# Mutating a minibinder against the transcriptional repressor DicA

Target, DicA from Eubacterium (possibly a single domain): MNRIKELRKRLGMTQEEFGQKIGVTRGSISHYESEKHGAEPIDRIIYTICAQFGVNPDWLRGGDPPIYVQSETPGLLLHQLQEEYDLSPLDLEIIKAYITLPEADRKGIRKFVKNILTK

Starting binder: SPMTFEDLMLELAELHPPDERRLIEASARRIVRLARSESSSEADMIIILVELLRLARAYDRLPPRAQRRFKRLLRRWRRQRRRQ

The two are predicted to dock like this:
């Protein structure tokens, strides 16, 4: 998958470093980056990459820009939040689940939460 | 006037010791400020989620009597919202 290789190179990481960040082997990264038929990672791996590095999942799958979600990188924000808030593993999984949702679903959730919090 | 989400969270804070109370109040105010922003971003939403998780844990730390008191306030707030 060419977009994974492009992302990794933009981040300045080796396959080993990239794999360590998302919890897979270097061999798995090499497989995902190949252009062989059937080499594409499952949705879980796609969304793990996007959560870790603040990437637009539609772009990673070959869709249109932007490469990164919004003007801020969620992965960097998540790291900053871990330092400030002492987040539990469950907290992290909930935040990652939100980040990896399609944009339409995130927009719907945001609208719902804003309605509850301001009325 | 109707009880807002911020009012409800300030009641939650009042059930906690003074040092923790200020932290809960700050969290509640930050959440509302971010939610009202016209330029709300995904970063703002992530901060809101983190702060909401923090408030949920503050509730979990309450003794049962205080939890029951807060639950009554929460039910009142929910009924009020259904009429808006």
């Amino acid at each position: 998958m060419n977009r994974i290789k492009e992302l990794r190179k933009r981040l300045g990481m080796t396959q080993e470093e990239f794999g360590q960040k998302i919890g897979v082997t270097r061999g798995s990264i090499s497989h995902y980056e190949s252009e062989k038929h059937g080499a594409e990672p499952i949705d879980r791996i796609i969304y793990t990459i996007c959560a870790q590095f603040g990437v637009n999942p539609d772009w990673l799958r070959g869709g249109d820009p932007p490469i990164y979600v919004q003007s801020e990188t969620p992965g960097l924000l998540l790291h900053q939040l871990q330092e400030e808030y002492d987040l539990s593993p469950l907290d992290l999984e909930i935040i990652k689940a939100y980040i990896t949702l399609p944009e339409a679903d995130r927009k719907g959730i945001r609208k719902f939460v804003k309605n509850i919090l301001t009325k | 006037s109707p009880m807002t989400f911020e009012d409800l969270m300030l009641e939650l804070a009042e059930l906690h010791p003074p040092d923790e109370r200020r932290l809960i109040e700050a969290s509640a105010r930050r959440i509302v400020r971010l939610a009202r922003s016209e330029s709300s971003s995904e970063a703002d939403m992530i901060i809101i989620l983190v702060e909401l998780l923090r408030l949920a844990r503050a509730y979990d730390r309450l003794p049962p009597r205080a939890q029951r008191r807060f639950k009554r306030l929460l039910r009142r707030w929910r009924r009020q919202r259904r009429r808006q």

All structures and outcomes here are computed rather than measured, with changes in binding reflecting how a structure prediction model scores each variant's interface.

## Arginine 54 to valine

Changing arginine 54 to valine, in the binder's third helix, leaves the score about level with the parent, which is the best design so far and here the starting one. Both side chains rest against the target's Tyr85, suggesting that this contact needs no positive charge. The parent is kept.

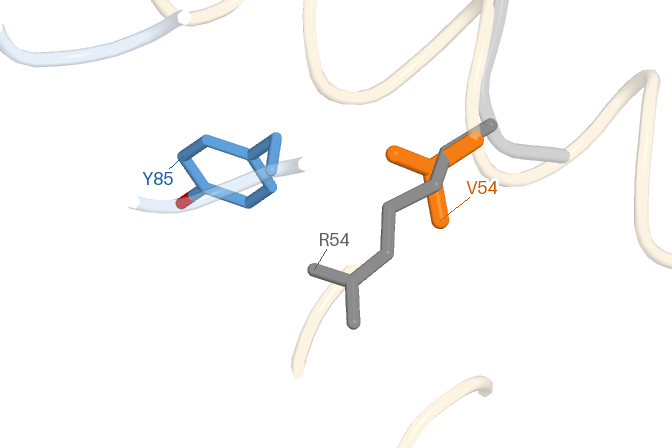
Arginine 54 to valine beside the target's Tyr85, with the old side chain gray, the new one orange and target residues blue. Throughout, dashed lines are the polar contacts of just the one model drawn; the text counts only contacts that most of the models share.

## Methionine 45 to serine, arginine 81 to phenylalanine

Together, methionine 45 to serine and arginine 81 to phenylalanine are inferior by the score and are dropped. In the parent, Met45 lies against the target's Tyr98, Arg110 and Val113, while Arg81, in helix 4, hydrogen-bonds to the target's Asn115, Ile116 and Lys119. Serine offers little packing surface and phenylalanine's ring cannot make those bonds, but the variant's pose is too uncertain to assign blame.

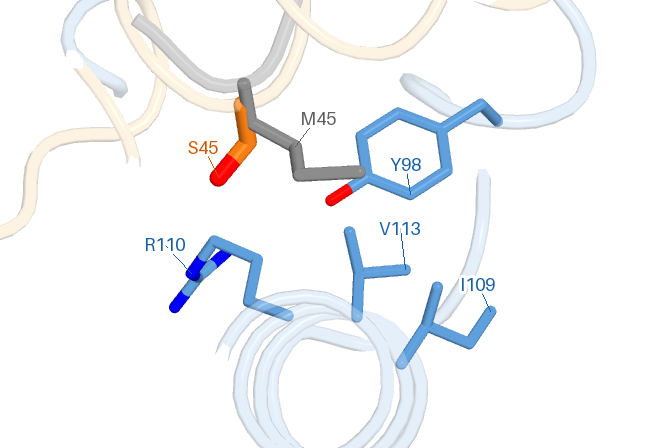
Methionine 45 to serine, with the target's Tyr98, Ile109, Arg110 and Val113.

## Arginine 30 to tyrosine, leucine 49 to tyrosine

Pairing arginine 30 to tyrosine with leucine 49 to tyrosine makes no real difference to the score, so the parent stays. In helix 2, Arg30 only grazes the target's Tyr85, and Tyr30 finds no lasting partner. In helix 3, Tyr49 gives up leucine's contact with the target's Tyr98 for its Asp91, Ile94 and Ile95, hydrogen-bonding to the aspartate. New contacts do not guarantee a gain.

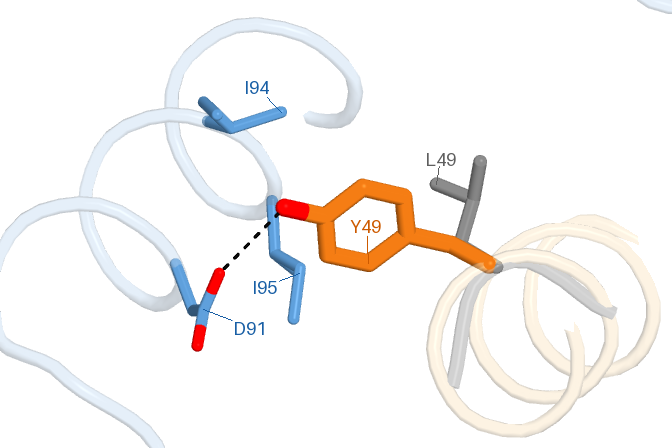
Leucine 49 to tyrosine near the target's Asp91, Ile94 and Ile95, with the old binder overlaid on the new pose.

## Arginine 57 to glutamate, arginine 81 to phenylalanine

The variant with arginine 57 to glutamate and arginine 81 to phenylalanine ties with the parent and is not adopted. The binder's Arg57, in helix 3, has a hydrogen bond to the target's Ser88 and a salt bridge to its Asp91. Reversing that charge and removing the binder's Arg81 might seem costly, and with no reliable pose, the tie goes unexplained.

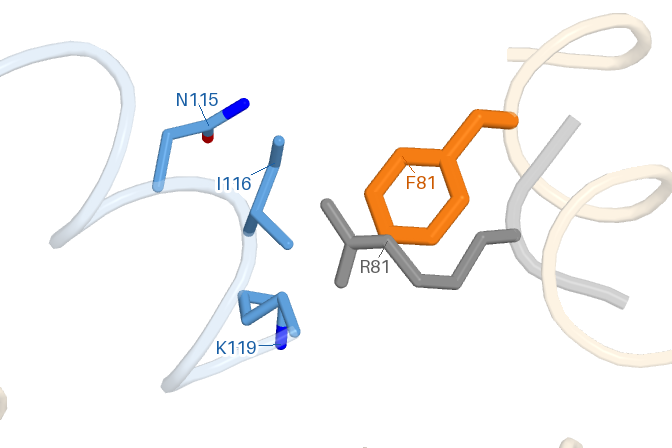
Arginine 81 to phenylalanine, with the target's Asn115, Ile116 and Lys119.

## Glutamate 42 to lysine

By the score, glutamate 42 to lysine is inferior, and the parent stands. From helix 3, the binder's Glu42 hydrogen-bonds to the target's Tyr98 and forms salt bridges with its Arg106 and Arg110. The variant cannot be placed with confidence, but a positive side chain is plausibly repelled by those two arginines.

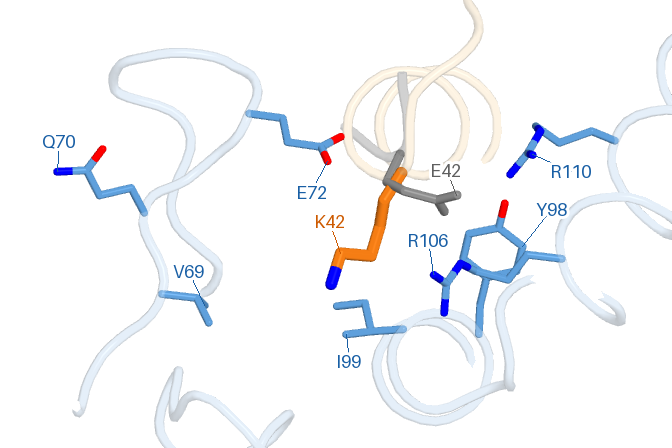
Glutamate 42 to lysine, with target residues including Tyr98, Arg106 and Arg110.

## Methionine 45 to alanine

Methionine 45 to alanine also proves inferior by the score and is discarded. Its pose is uncertain, though a lone methyl group probably cannot cover the target's Tyr98, Arg110 and Val113 as methionine does. This single mutation shows that shrinking the binder's residue 45 is enough to lower the score.

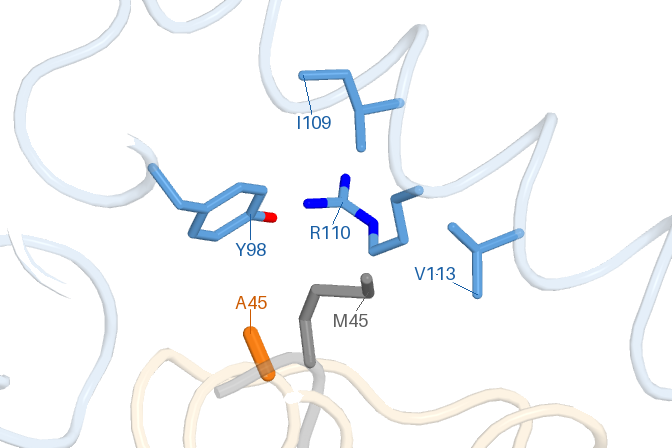
Methionine 45 to alanine, laid onto the parent's pose, with the target's Tyr98, Ile109, Arg110 and Val113.

## Glutamate 42 to aspartate

Shortening glutamate 42 to aspartate gives a variant far superior by the score, and it becomes the parent. The binder's Asp42 keeps the hydrogen bond to the target's Tyr98 and the salt bridges to Arg106 and Arg110, while letting go of the target's Val69. Nearby, the binder's Ser40 gains a hydrogen bond to that same Arg110. With the charge unchanged, the likely advantage is fit: a side chain one carbon shorter may let the binder settle more snugly.

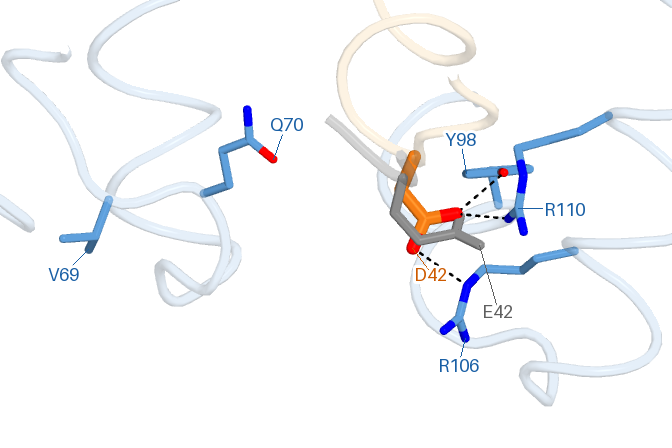
Glutamate 42 to aspartate, with the target's Val69, Gln70, Tyr98, Arg106 and Arg110.

## Alanine 35 to glutamine

Alanine 35 to glutamine, in helix 2, is far inferior by the score and is rejected. Both residues touch the target's Leu117, but the binder's neighboring Arg36 loses contact with the target's Thr118. Helix 2 probably approaches the target too closely here to accommodate a longer, polar side chain.

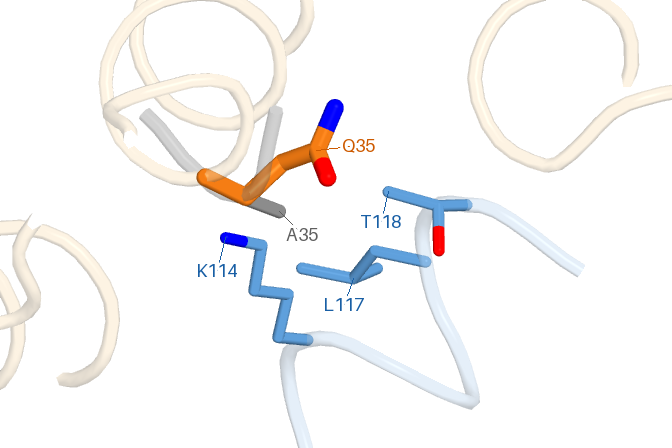
Alanine 35 to glutamine, with the target's Lys114, Leu117 and Thr118.

## Serine 40 to aspartate, methionine 45 to phenylalanine

Combining serine 40 to aspartate with methionine 45 to phenylalanine is superior by the score, and both mutations pass into the new parent. In the loop before helix 3, Asp40 replaces serine's hydrogen bonds to the target's Arg110 with salt bridges to Arg110 and Lys114. The binder's Phe45 retains methionine's partners on the target, Tyr98, Arg110 and Val113, and reaches Ile109 too. An acid suits the basic residues and a broad ring suits the nonpolar patch, but neither mutation is tested alone, so the gain belongs to the pair.

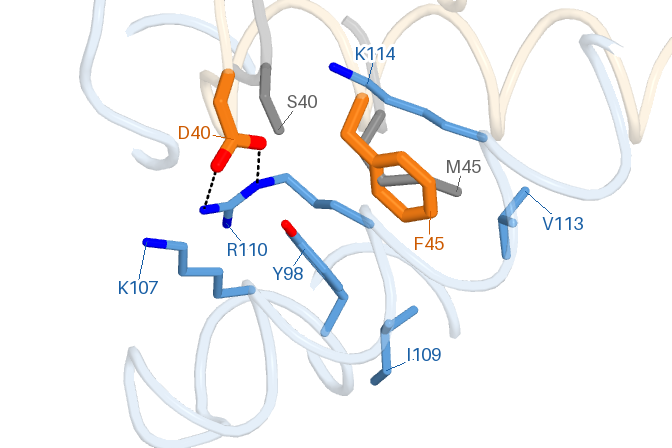
Serine 40 to aspartate and methionine 45 to phenylalanine, with target residues including Tyr98, Ile109, Arg110, Val113 and Lys114.

## Lysine 71 to arginine

The score hardly moves with lysine 71 to arginine, and the parent is retained. Neither side chain at this helix 4 position makes steady contact with the target, and the positive charge is preserved.

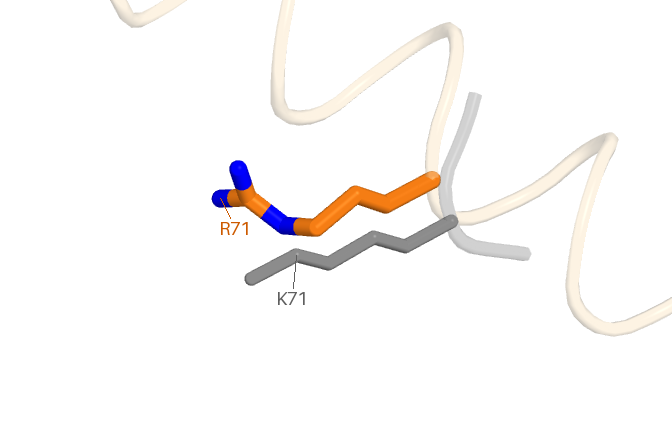
Lysine 71 to arginine, with no target residue near enough to draw.

## Glutamate 51 to histidine

With glutamate 51 to histidine, in helix 3, the variant is superior by the score and takes over as parent. Glutamate hydrogen-bonds to the target's Tyr85, whereas histidine packs against it. Contacts also appear farther away: the binder's Arg29 forms a salt bridge with the target's Asp64, its Arg30 hydrogen-bonds to the target's Gln70, and its Ala43 meets the target's Glu72. The gain may therefore come from this wider engagement as well as from the pairing of two rings.

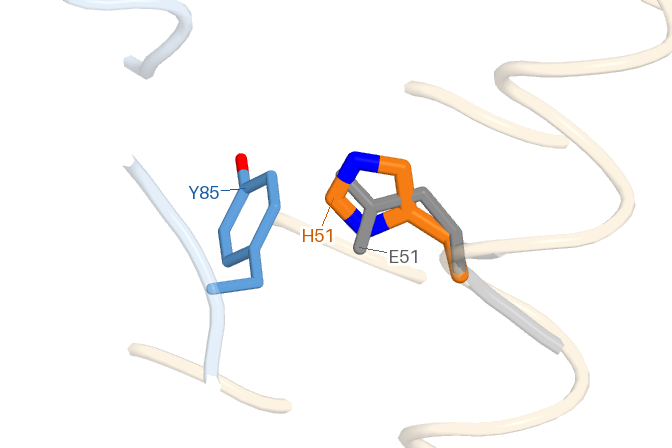
Glutamate 51 to histidine beside the target's Tyr85, with the old binder overlaid on the new pose.

## Phenylalanine 5 to aspartate, isoleucine 48 to leucine

A variant carrying phenylalanine 5 to aspartate and isoleucine 48 to leucine is inferior by the score and is set aside. In helix 1, Phe5 packs against the target's Leu117 and shares a backbone hydrogen bond with its Lys119; Asp5 merely brushes Leu117. In helix 3, Leu48 engages that leucine more fully than isoleucine does, but the binder's Ile31 loses it. A charge beside a nonpolar target residue is a plausible cause, although the two mutations are not separated.

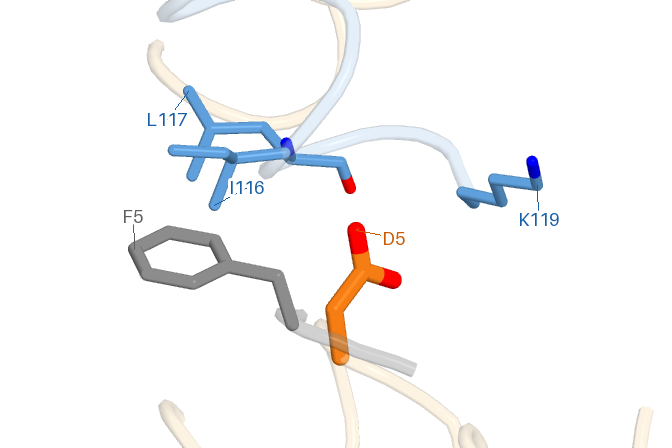
Phenylalanine 5 to aspartate, with the target's Ile116, Leu117 and Lys119.

## Phenylalanine 5 to leucine

Phenylalanine 5 to leucine scores on a par with the parent, which stays. The binder's Leu5 lacks the backbone bond to the target's Lys119 but lies against its Ile116 and Leu117. A nonpolar side chain seems sufficient here, without an aromatic ring.

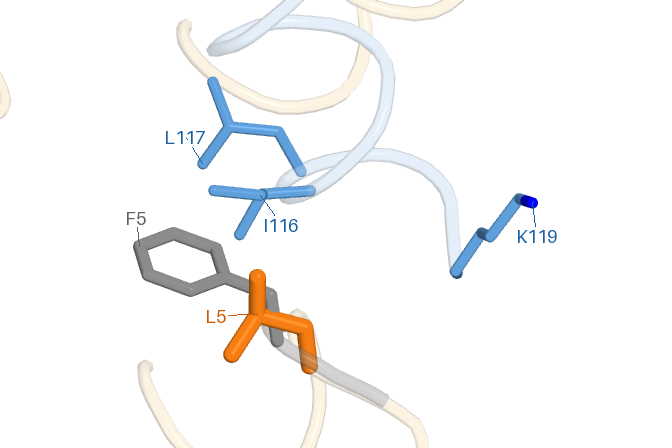
Phenylalanine 5 to leucine, with the target's Ile116, Leu117 and Lys119.

## Aspartate 42 to asparagine

Converting aspartate 42 to asparagine leaves the score essentially unchanged, so aspartate remains. The binder's Asn42 forms no salt bridges, yet it hydrogen-bonds to the target's Tyr98, Glu103, Arg106 and Arg110. Taken with the glutamate and lysine results, this suggests that a short, hydrogen-bonding side chain matters more than a negative charge.

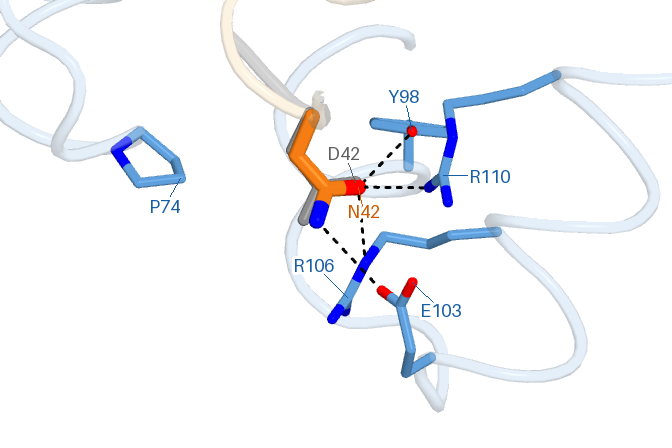
Aspartate 42 to asparagine, with the target's Pro74, Tyr98, Glu103, Arg106 and Arg110.

## Leucine 49 to phenylalanine

Leucine 49 to phenylalanine comes out inferior by the score and is not kept. The ring leaves the target's Tyr98 for its Ile94 and Ile95, and the binder's Arg29 and Arg30 lose their hold on the target's Asp64, Pro66 and Gln70. Tyrosine is tolerated here, perhaps because it can hydrogen-bond to the target's Asp91, but that variant has a different parent and a second mutation.

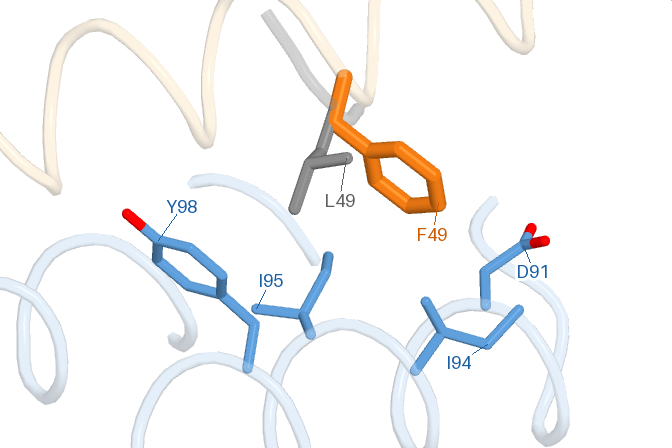
Leucine 49 to phenylalanine, with the target's Asp91, Ile94, Ile95 and Tyr98.

## Leucine 53 to methionine

Swapping leucine 53 to methionine, in helix 3, has little effect on the score, and the parent is unchanged. Methionine keeps leucine's contacts with the target's Asp91 and Ile95 and adds Ile94. These nonpolar side chains of similar size appear interchangeable here.

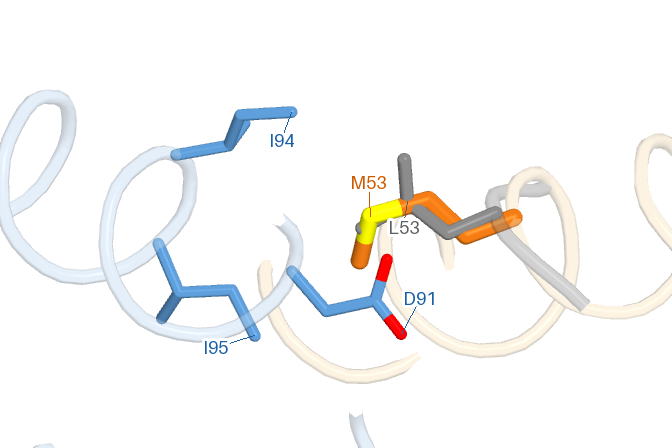
Leucine 53 to methionine, with the target's Asp91, Ile94 and Ile95.

## Phenylalanine 45 to isoleucine, leucine 52 to lysine

Phenylalanine 45 to isoleucine plus leucine 52 to lysine yields a variant inferior by the score, and neither is carried forward. The binder's Ile45 still meets the target's Tyr98, Arg110 and Val113 but no longer reaches Ile109. Farther along helix 3, Lys52 loses leucine's light contact with the target's Val113 and Leu117. Both mutations reduce nonpolar contact, so either could be responsible.

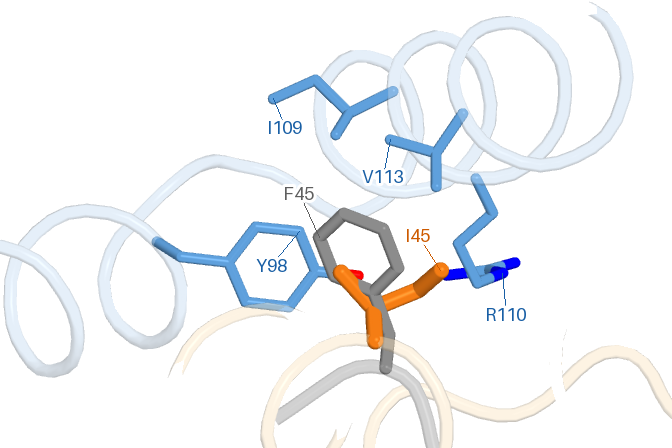
Phenylalanine 45 to isoleucine, with the target's Tyr98, Ile109, Arg110 and Val113.

## Phenylalanine 5 to tyrosine

The score barely distinguishes phenylalanine 5 to tyrosine from the parent, so phenylalanine stays. The binder's Tyr5 preserves both the packing against the target's Leu117 and the backbone bond to its Lys119. The added hydroxyl seems to be tolerated without contributing.

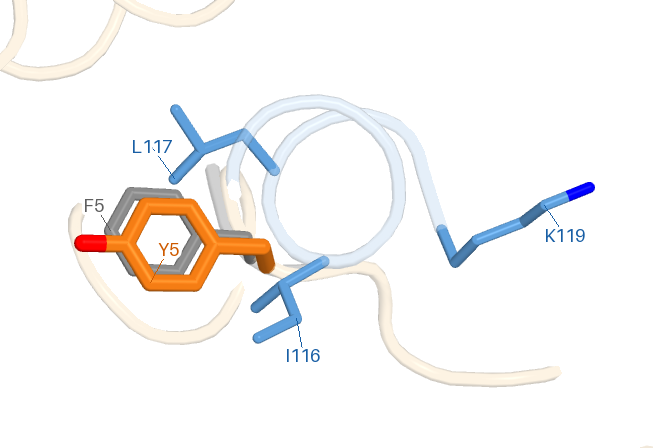
Phenylalanine 5 to tyrosine, with the target's Ile116, Leu117 and Lys119.

## Valine 50 to glycine

Reducing valine 50 to glycine is inferior by the score, and the parent holds. From helix 3, Val50 nestles among the target's Leu81, Tyr85 and Leu87, whereas glycine only skims this surface. Losing the side chain probably leaves a gap, and glycine may also weaken the helix.

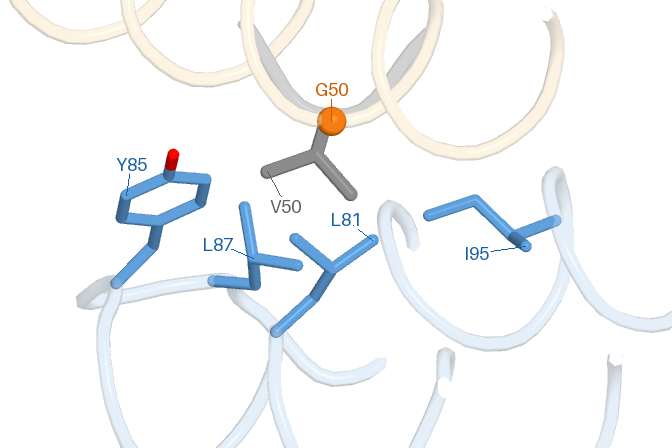
Valine 50 to glycine, with the target's Leu81, Tyr85, Leu87 and Ile95.

## The resulting design

The best design carries serine 40 to aspartate, glutamate 42 to aspartate, methionine 45 to phenylalanine and glutamate 51 to histidine. It is far superior to the start by the score, and its interface is predicted with confidence.

Final binder: SPMTFEDLMLELAELHPPDERRLIEASARRIVRLARSESDSDADFIIILVHLLRLARAYDRLPPRAQRRFKRLLRRWRRQRRRQ

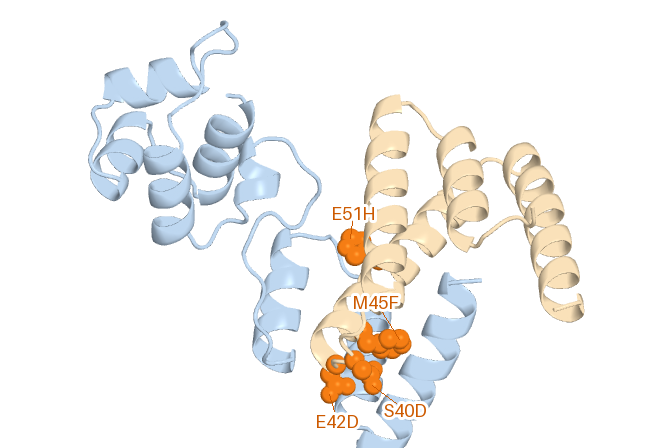
The whole final complex, with the target pale blue, the binder pale orange and the side chains that differ from the start as orange spheres.

## What the predictions favor against DicA

Helix 3 and the loop before it carry much of the modelled interface. The predictions favor a short polar residue, aspartate or asparagine, at binder position 42, facing the target's Tyr98, Arg106 and Arg110. They also favor the combination of an acid at binder position 40, near the target's Arg110 and Lys114, and a large nonpolar residue at 45, covering its Tyr98, Ile109 and Val113.

Along the same helix, leucine at 49, valine at 50 and histidine at 51 suit the surface around the target's Tyr98 and Tyr85. The binder's Ile46, though never varied, packs against the target's Leu77, Ile95 and Ile99. Beside the target's Leu117, the predictions favor a small residue at binder position 35 and accept phenylalanine, leucine or tyrosine at 5.

On the binder, they disfavor lysine at 42, glutamine at 35, phenylalanine at 49, and stripping back the side chain at 45 or 50. Aspartate at 5 and lysine at 52 are also suspect, though each is tested only alongside another mutation.